Reshaping a minibinder against a bacterial TfoX N-terminal domain

A phenylalanine sits in a loop just beyond a β-strand of our target, a bacterial TfoX N-terminal domain-containing protein. Around it lie methionines, a tryptophan and several arginines and lysines, a mixture of greasy and positively charged surface. A 94-residue minibinder meets this site mainly with its strands and loops. All structures and binding effects here are computed, not measured, and may be mistaken.

Target sequence: MAWKKSSEGLKAIFNTALPADPRVKRRQMFGYPSALVNGHLFTGLHEERMVVRLDEAERNELLGVEGACIFEPVPGRPMREYVVLPPSILGDQRALRRWTARALSYVATLPPKGARPTRGTATRKSAAKRPRAAVASASGMTTTGRRRKG

Starting binder: SNLPVTITLLKIEEQKNVDGELVTIYYYTAEVNGNEYLAEAEVKDGKVTFVGLMDFDEGEPVAFDLDKIDIDDEDIPEEERAIMRAVIEDAKAQ

The predicted pose of the binder on its target:
Amino acid sequence: MAWKKSSEGLKAIFNTALPADPRVKRRQMFGYPSALVNGHLFTGLHEERMVVRLDEAERNELLGVEGACIFEPVPGRPMREYVVLPPSILGDQRALRRWTARALSYVATLPPKGARPTRGTATRKSAAKRPRAAVASASGMTTTGRRRKG
Amino acid sequence: SNLPVTITLLKIEEQKNVDGELVTIYYYTAEVNGNEYLAEAEVKDGKVTFVGLMDFDEGEPVAFDLDKIDIDDEDIPEEERAIMRAVIEDAKAQ
């Protein structure tokens, strides 16, 4: 598969659109600028497209805008929670930042992937929300524990 | 105990990472339990420092900075651990 690089113009747009939030990690993924939270990509580039990951309600709202579509980087393989931002939004910095902030808010609720605890992350304060947080964290990670390789 | 993983090397590419460092990136397709993935392994100074996965069946890209995770941690899904081991081993052998 020969994916084309994003233009410098699109990269500049992406760089101005990221929320000012310390949880955001910037990373190049598969050759494209991306932004992640807790190991999940919430916005990024692919070729000449910019995408955001949204919950169902906001995804349906964005899909109502002309030119928005479900992201399908490989034919036949849609990434169903990711929507391609239409030109009307890419050209409107305030709207663009609103959508990336919504994406961050949604994706930040997902169970973390692959991150090692920091001192702030590993505090007992996180455990104090036990009824909800304990259930969510158990469901978001493999907790089999002590399995060694066979 | 190890899940069988089939990987196919697609491409090798040299580029500068976000820190301006020269890295080599190995791109793979991977299959495990009938689920298809795209994977990348980033190599710097002969060491694999990063693995990215894209799960085509769930449509979710995920990132593993190898200095920040334990790839043997069973809290990481078994399929993802198996793919990481396979691409790390292959990228080292290239």

At the start, the binder's Tyr27, Leu38, Glu40 and Met54 surround that phenylalanine, the target's Phe30. Each round makes substitutions in the current lead, initially the starting binder, and is judged against it.

Round 1 combines Lys16Leu in strand 1 with Phe50Leu in strand 4. We'd expect binding to be far weaker than the current lead's. Lys16 originally grazes the target's Gln28, and Phe50 rests against its Arg27. The variant cannot be placed reliably, so its contacts are unknown. Losing an aromatic face beside arginine could matter, but so could losing the lysine.

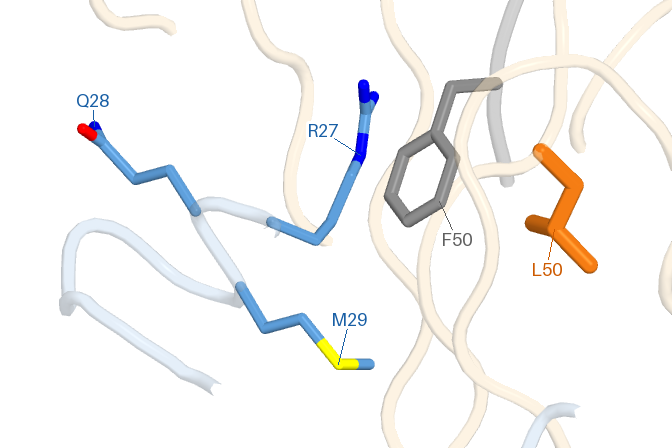
Phe50Leu laid onto the earlier pose near Arg27, Gln28 and Met29, with the old side chain gray, the new one orange and target residues blue. These views use one predicted model apiece and draw its polar contacts as dashes; some don't hold up in repeat predictions, and the text doesn't count them.

Round 2 pairs Phe50Tyr with Gly59Phe in strand 5. Affinity is estimated to be close to the current lead's. Tyr50 keeps a ring against the target's Arg27. Where glycine only brushed the target, Phe59 reaches its Trp3, Pro73, Val74 and Met79. However, the binder moves and its Phe56 leaves the target's Val74 and Arg77, so gains and losses may cancel.

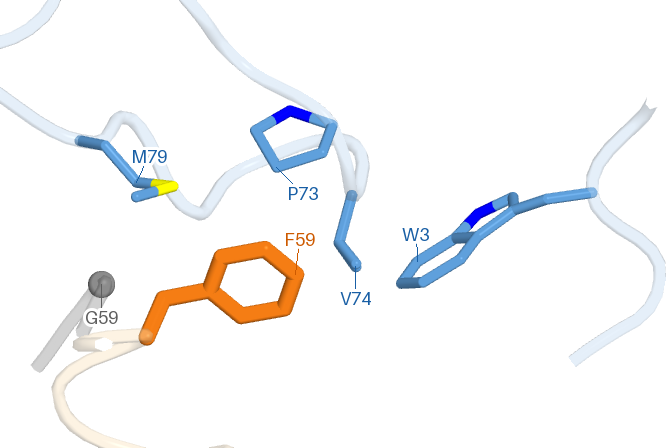
Gly59Phe with the target's Trp3, Pro73, Val74 and Met79.

Round 3 tries Phe50Trp and the loop substitution Glu74Trp. Predicted affinity is maintained. Trp50 covers the target's Lys25 as well as Arg27. Glu74 has no lasting contact, whereas Trp74 lies along the target's Gly114, Ala115 and Arg116. The binder resettles and its Ala63 loses the target's Met29, and the added aromatic surface brings no net benefit.

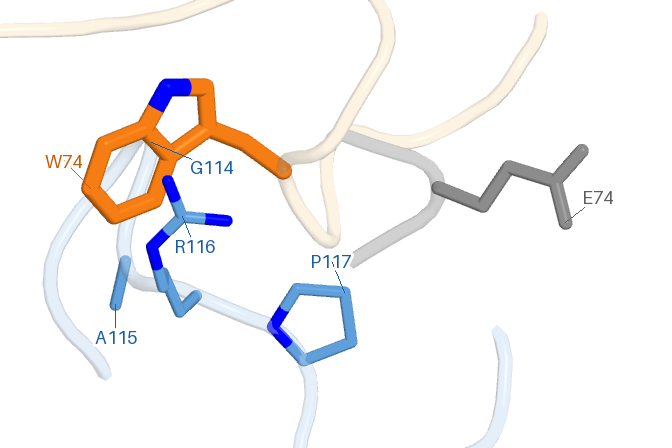
Glu74Trp, with the old binder laid onto the new pose, near the target's Gly114 to Pro117.

Round 4 makes Leu53Ala in strand 4 and Asp75Glu in a loop. The variant shows greatly reduced binding in the model. Position 53 skims the target's Phe30 before and after, and Glu75 just reaches its Gly114 and Ala115, where aspartate had no stable partner. The binder shifts, taking its Ile69 off the target's Gly114. These small changes hardly explain the drop, although leucine may help support the binder's own fold.

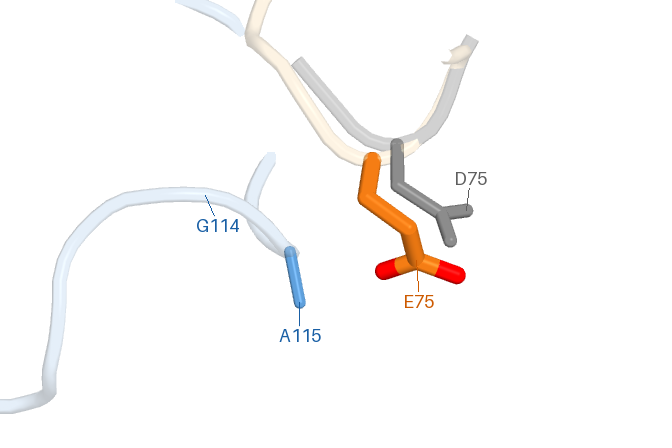
Asp75Glu, with the old binder laid onto the new pose, near the target's Gly114 and Ala115.

Round 5 brings Ala63Leu in strand 5 and Glu80Asp in the helix. Predicted affinity worsens sharply. Ala63 fits against the target's Met29, but Leu63 meets its Arg27 instead as the binder moves. The shorter Asp80 loses glutamate's salt bridge to the target's Lys113. Crowding at position 63 is a plausible cause, though the pair cannot be separated.

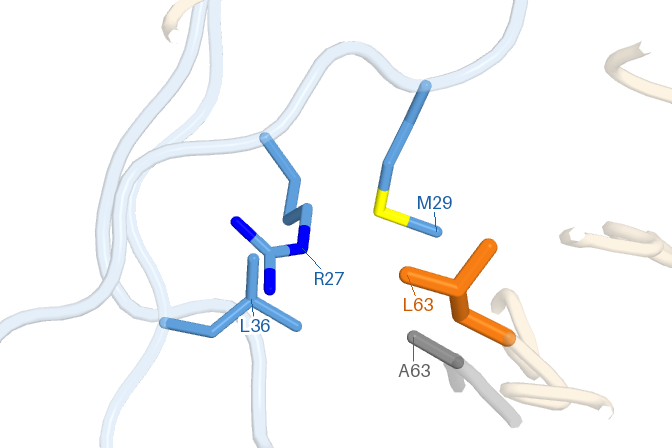
Ala63Leu with the target's Arg27, Met29 and Leu36.

Round 6 joins Lys16Ile to Glu40Ala in strand 3. We'd expect much weaker binding than the current lead's. Glu40 lies against the target's Met29 and Phe30 and hydrogen-bonds to the Phe30 backbone, which an alanine side chain cannot do. No dependable bound structure emerges. That also happened when Lys16 became leucine, so either substitution could be responsible.

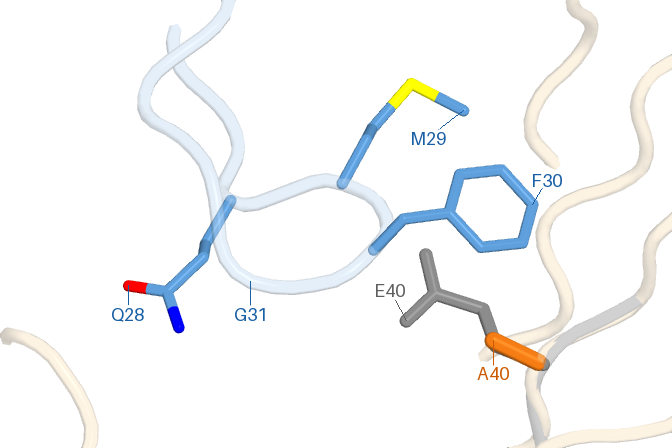
Glu40Ala laid onto the earlier pose, beside the target's Gln28, Met29, Phe30 and Gly31.

Round 7 tests two loop substitutions, Phe56Ile and Glu74Met. Estimated affinity stays near the current lead's. Ile56 takes over phenylalanine's contacts with the target's Val74 and Arg77, suggesting that this spot needs no ring. Met74 finds the target's Gly114, while in the adjusted pose the binder's Ile69 trades that glycine for Arg116.

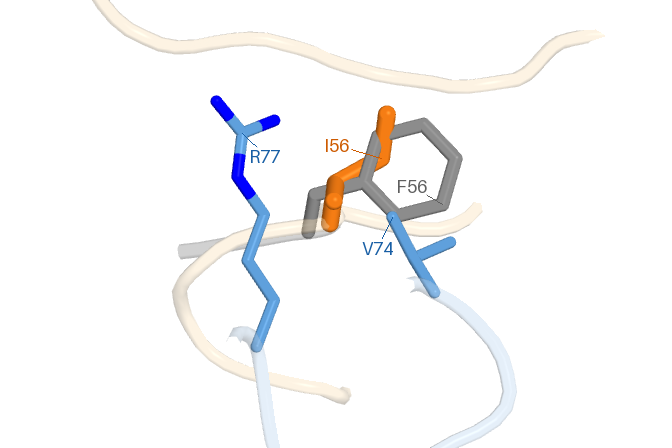
Phe56Ile, with the old binder laid onto the new pose, beside the target's Val74 and Arg77.

Round 8 combines Ile69Asn in a loop with Glu78Asn in the helix. Affinity is predicted to hold. Asn69 gives up isoleucine's contact with the target's Gly114, and the previously unengaged position 78 now grazes its Gly120. As the binder moves, its Glu80 also loses the target's Lys113. That salt bridge seems dispensable here, which points suspicion in round 5 toward Leu63.

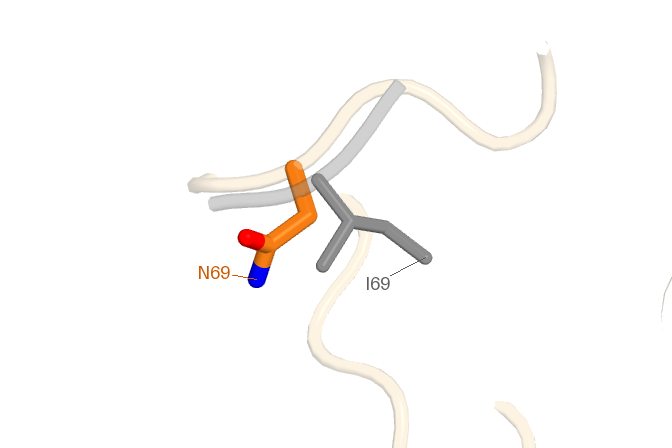
Ile69Asn, with the old binder laid onto the new pose and no target residue near enough to draw.

Round 9 pairs Ile69Thr with Pro77His, also in a loop. Modelled binding is essentially unchanged. The binder repositions, and neither new residue holds a contact, whereas Ile69 met the target's Gly114 and Pro77 brushed its Lys113. Position 69 again appears to manage without a hydrophobic side chain.

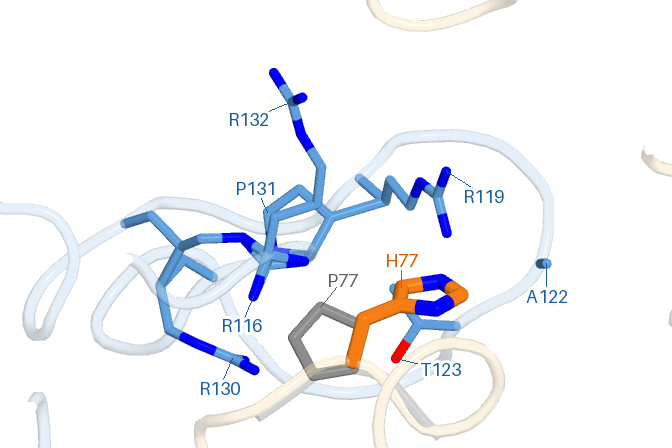
Pro77His, with the old binder laid onto the new pose, near target residues including Arg116, Arg119 and Arg130.

Round 10 introduces Phe56Met and Asp75Asn. Predicted affinity improves, and this variant becomes the current lead. Met56 lies against the target's Val74 and Arg77, just as phenylalanine did, and position 75 has no persistent partner before or after. A flexible methionine may suit the altered pose, or removing a charge may help the binder's loop, but the contacts do not reveal the reason.

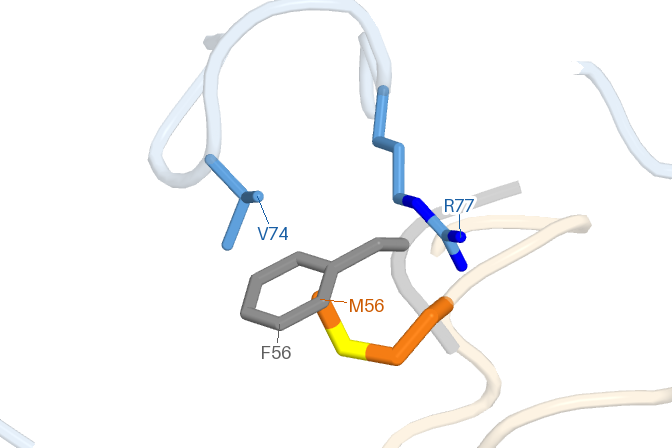
Phe56Met with the target's Val74 and Arg77.

Round 11 places Glu36Trp and Leu38Val in strand 3. We'd expect binding far weaker than the current lead's. Trp36 forfeits glutamate's salt bridge to the target's Arg77 and finds no replacement. The shorter Val38 keeps the target's Phe30 but exchanges Trp3 for Met1, and the displaced binder's Met54 leaves the target's Met79. Both lost charge pairing and looser hydrophobic packing could contribute.

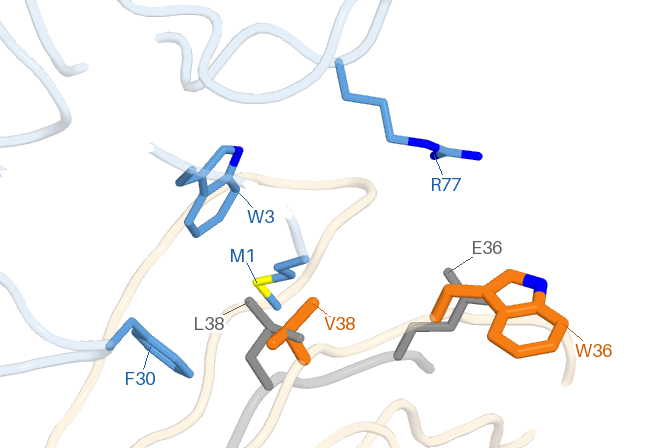
Leu38Val and Glu36Trp with the target's Met1, Trp3, Phe30 and Arg77.

Round 12 makes Gln15Asp in strand 1 and Pro61Ala in strand 5. Affinity is estimated to be much higher than the current lead's, and the variant takes its place. Asp15 preserves glutamine's hydrogen bond to the target's Gln28. Pro61 rested on the target's Leu41, Met79 and Tyr82. Ala61 keeps only Leu41, but adds a backbone-to-backbone hydrogen bond with it, while the binder's Glu60 releases the target's His40 in the new pose.

Proline lacks a backbone NH, so alanine may let this strand pair properly with the target's. Aspartate's charge may also suit the basic surroundings, and neither substitution is tested alone.

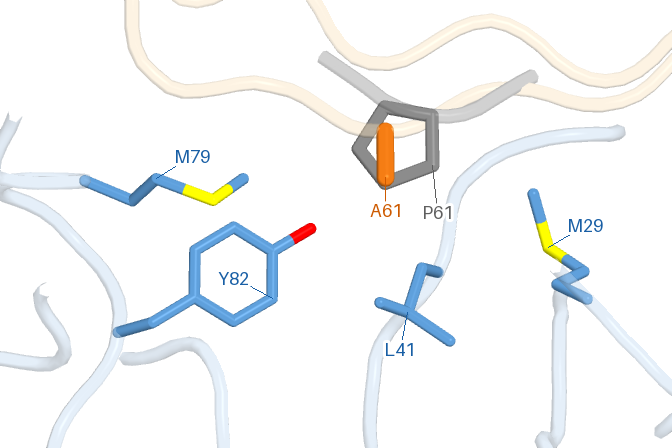
Pro61Ala with the target's Met29, Leu41, Met79 and Tyr82.

Round 13 tries Gly59Trp with Ala82Gln in the helix. Predicted affinity decreases steeply. Glycine made only glancing contacts, while Trp59 presses against the target's Phe71, Pro73, Met79 and Tyr82. Position 82 of the binder stays clear of the target. The binder shifts, its Met54 loses the target's Met79, and its Met56 and Asp57 lose Arg77. As with Phe59, a large ring seems to displace existing contacts, here possibly at greater cost.

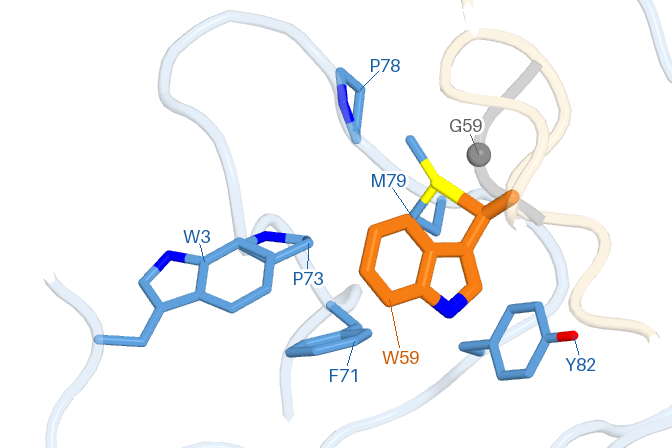
Gly59Trp with target residues including Phe71, Pro73, Met79 and Tyr82.

Round 14 combines Glu40Asn and Asn75Ala. The model shows about the same binding. Asn40 loses the target's Met29, which the binder's Phe50 picks up, but retains the contact and backbone hydrogen bond with Phe30. That bond may matter more than a negative charge. Ala75 drops the faint contacts that asparagine makes in the current lead with the target's Gly114, Arg116 and Pro117.

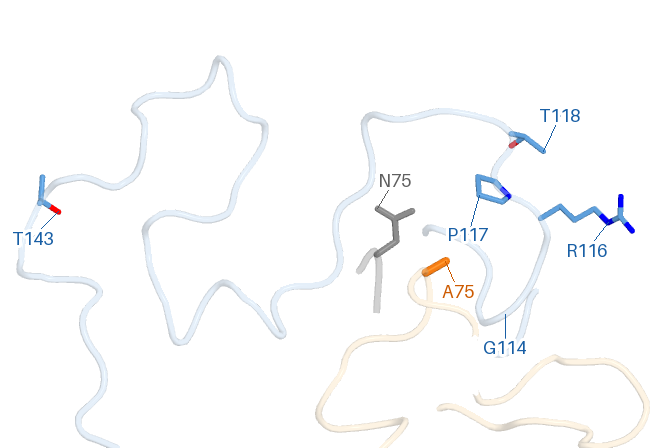
Asn75Ala near target residues including Gly114, Arg116 and Pro117.

Round 15 pairs Val18Ala, in a loop, with Asn75Ala. Predicted affinity is maintained. Ala18 no longer reaches the target's Arg27 as valine did, and Ala75 now settles against its Ala115 and Arg116. Either both contacts are minor or they offset each other.

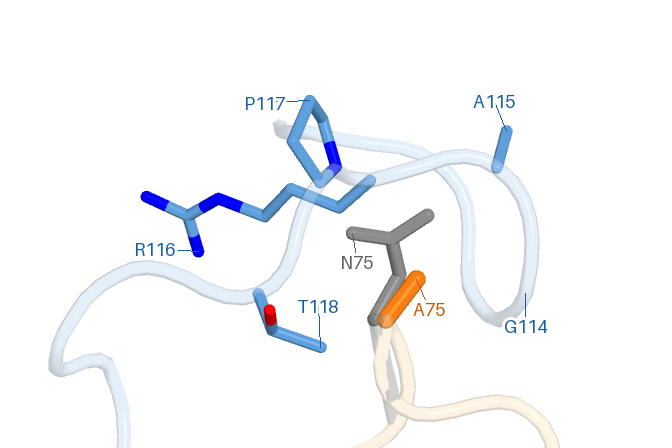
Asn75Ala, with the old binder laid onto the new pose, near the target's Gly114 to Thr118.

Round 16 puts Glu60Val in strand 5 alongside Asn75Ala. We'd expect binding on par with the current lead's. Val60 replaces a salt bridge to the target's Arg53 with nonpolar contact against Arg53 and Tyr82, and the backbone of the binder's Ala61 gains a hydrogen bond to that tyrosine. These may compensate for the lost charge pair. Ala75 only skims the target's Ala115.

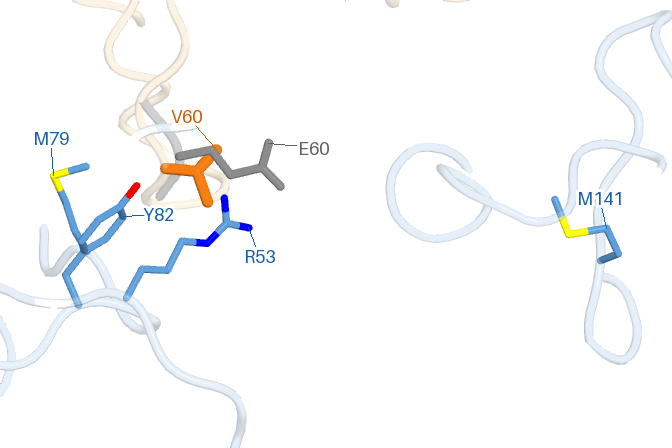
Glu60Val with the target's Arg53, Met79, Tyr82 and Met141.

Round 17 makes Glu74Arg and, in the helix, Arg85Lys. Estimated affinity is close to the current lead's. Neither position engages the target consistently before or after, which probably explains why even a charge reversal is tolerated. The binder moves, returning its Ile69 to the target's Gly114.

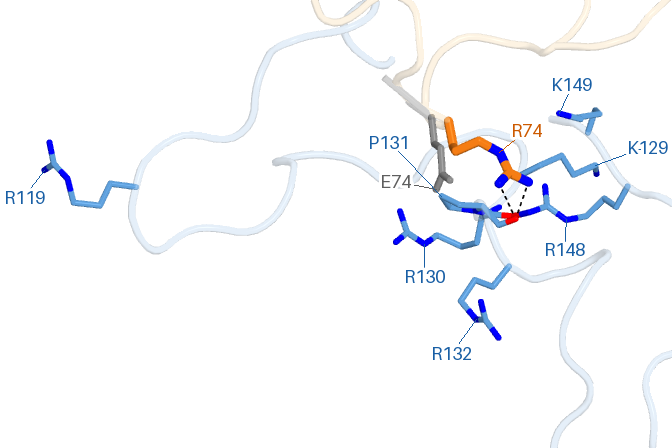
Glu74Arg near target residues including Arg119, Lys129, Arg130 and Arg132.

Round 18 tests Met56Phe with Asn75Ser. Predicted affinity is maintained. Phe56 keeps methionine's contacts with the target's Val74 and Arg77 and adds Met79, while the binder's Asp57 loses its salt bridge to Arg77. Ser75, like asparagine, only brushes the target around Gly114. Since phenylalanine can return without evident cost here, methionine cannot simply be credited for round 10.

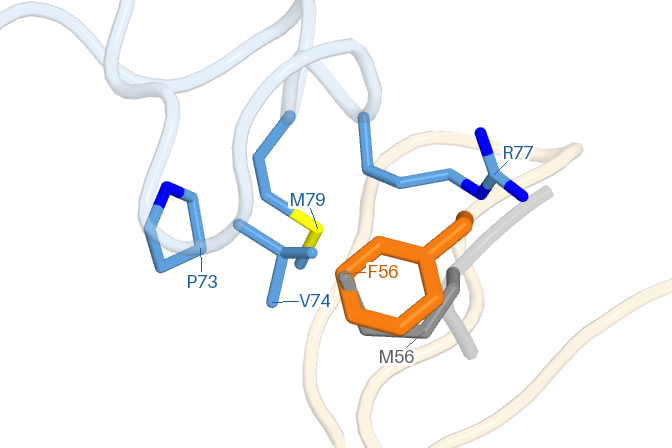
Met56Phe with the target's Pro73, Val74, Arg77 and Met79.

The best design overall comes from round 12 and carries Gln15Asp, Phe56Met, Pro61Ala and Asp75Asn. It is predicted to bind far better than the start, with a confidently modelled interface.

Final binder: SNLPVTITLLKIEEDKNVDGELVTIYYYTAEVNGNEYLAEAEVKDGKVTFVGLMDMDEGEAVAFDLDKIDIDDENIPEEERAIMRAVIEDAKAQ

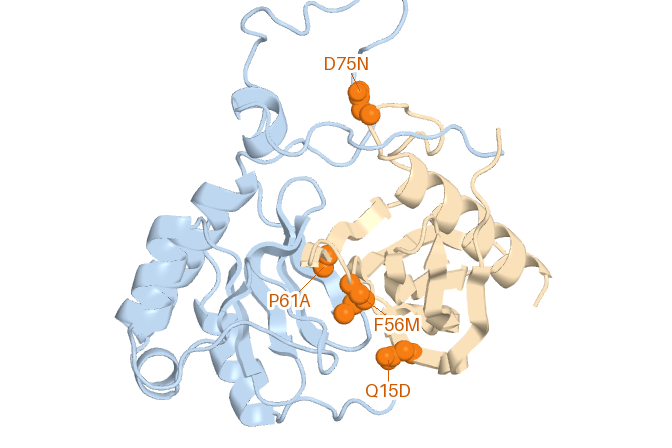
The whole final complex, with the target pale blue, the binder pale orange and side chains that differ from the start as orange spheres.

For this target, the predictions favor a hydrophobic cradle around its Phe30, supplied by the binder's Tyr27, Leu38 and Met54, with glutamate or asparagine at position 40 to hydrogen-bond to the target's backbone. They also favor close backbone pairing along strand 5, where the binder's small Ala61 and Ala63 bond to the target's Leu41 and Gly39. An aromatic residue at binder position 50 suits the target's Arg27, and methionine, phenylalanine or isoleucine at 56 suits its Val74 and Arg77.

Acidic binder residues complement the basic rim, with Glu36 and Asp57 facing the target's Arg77 and Asp15 bonding to its Gln28. Some salt bridges, including those of the binder's Glu60 and Glu80, appear replaceable, and its positions 69 and 74 accept varied chemistry.

Because substitutions come in pairs, the cautions are inferences. The predictions argue against proline at binder position 61, added bulk at 63, tryptophan at 59, hydrophobic replacements for Lys16, and disrupting Glu36 and Leu38 together. Alanine at 40 or 53, leucine at 50 and glutamate at 75 also remain suspect. Overall they favor a close fit that leaves the backbone free to hydrogen-bond, and give little reward for simply adding large side chains.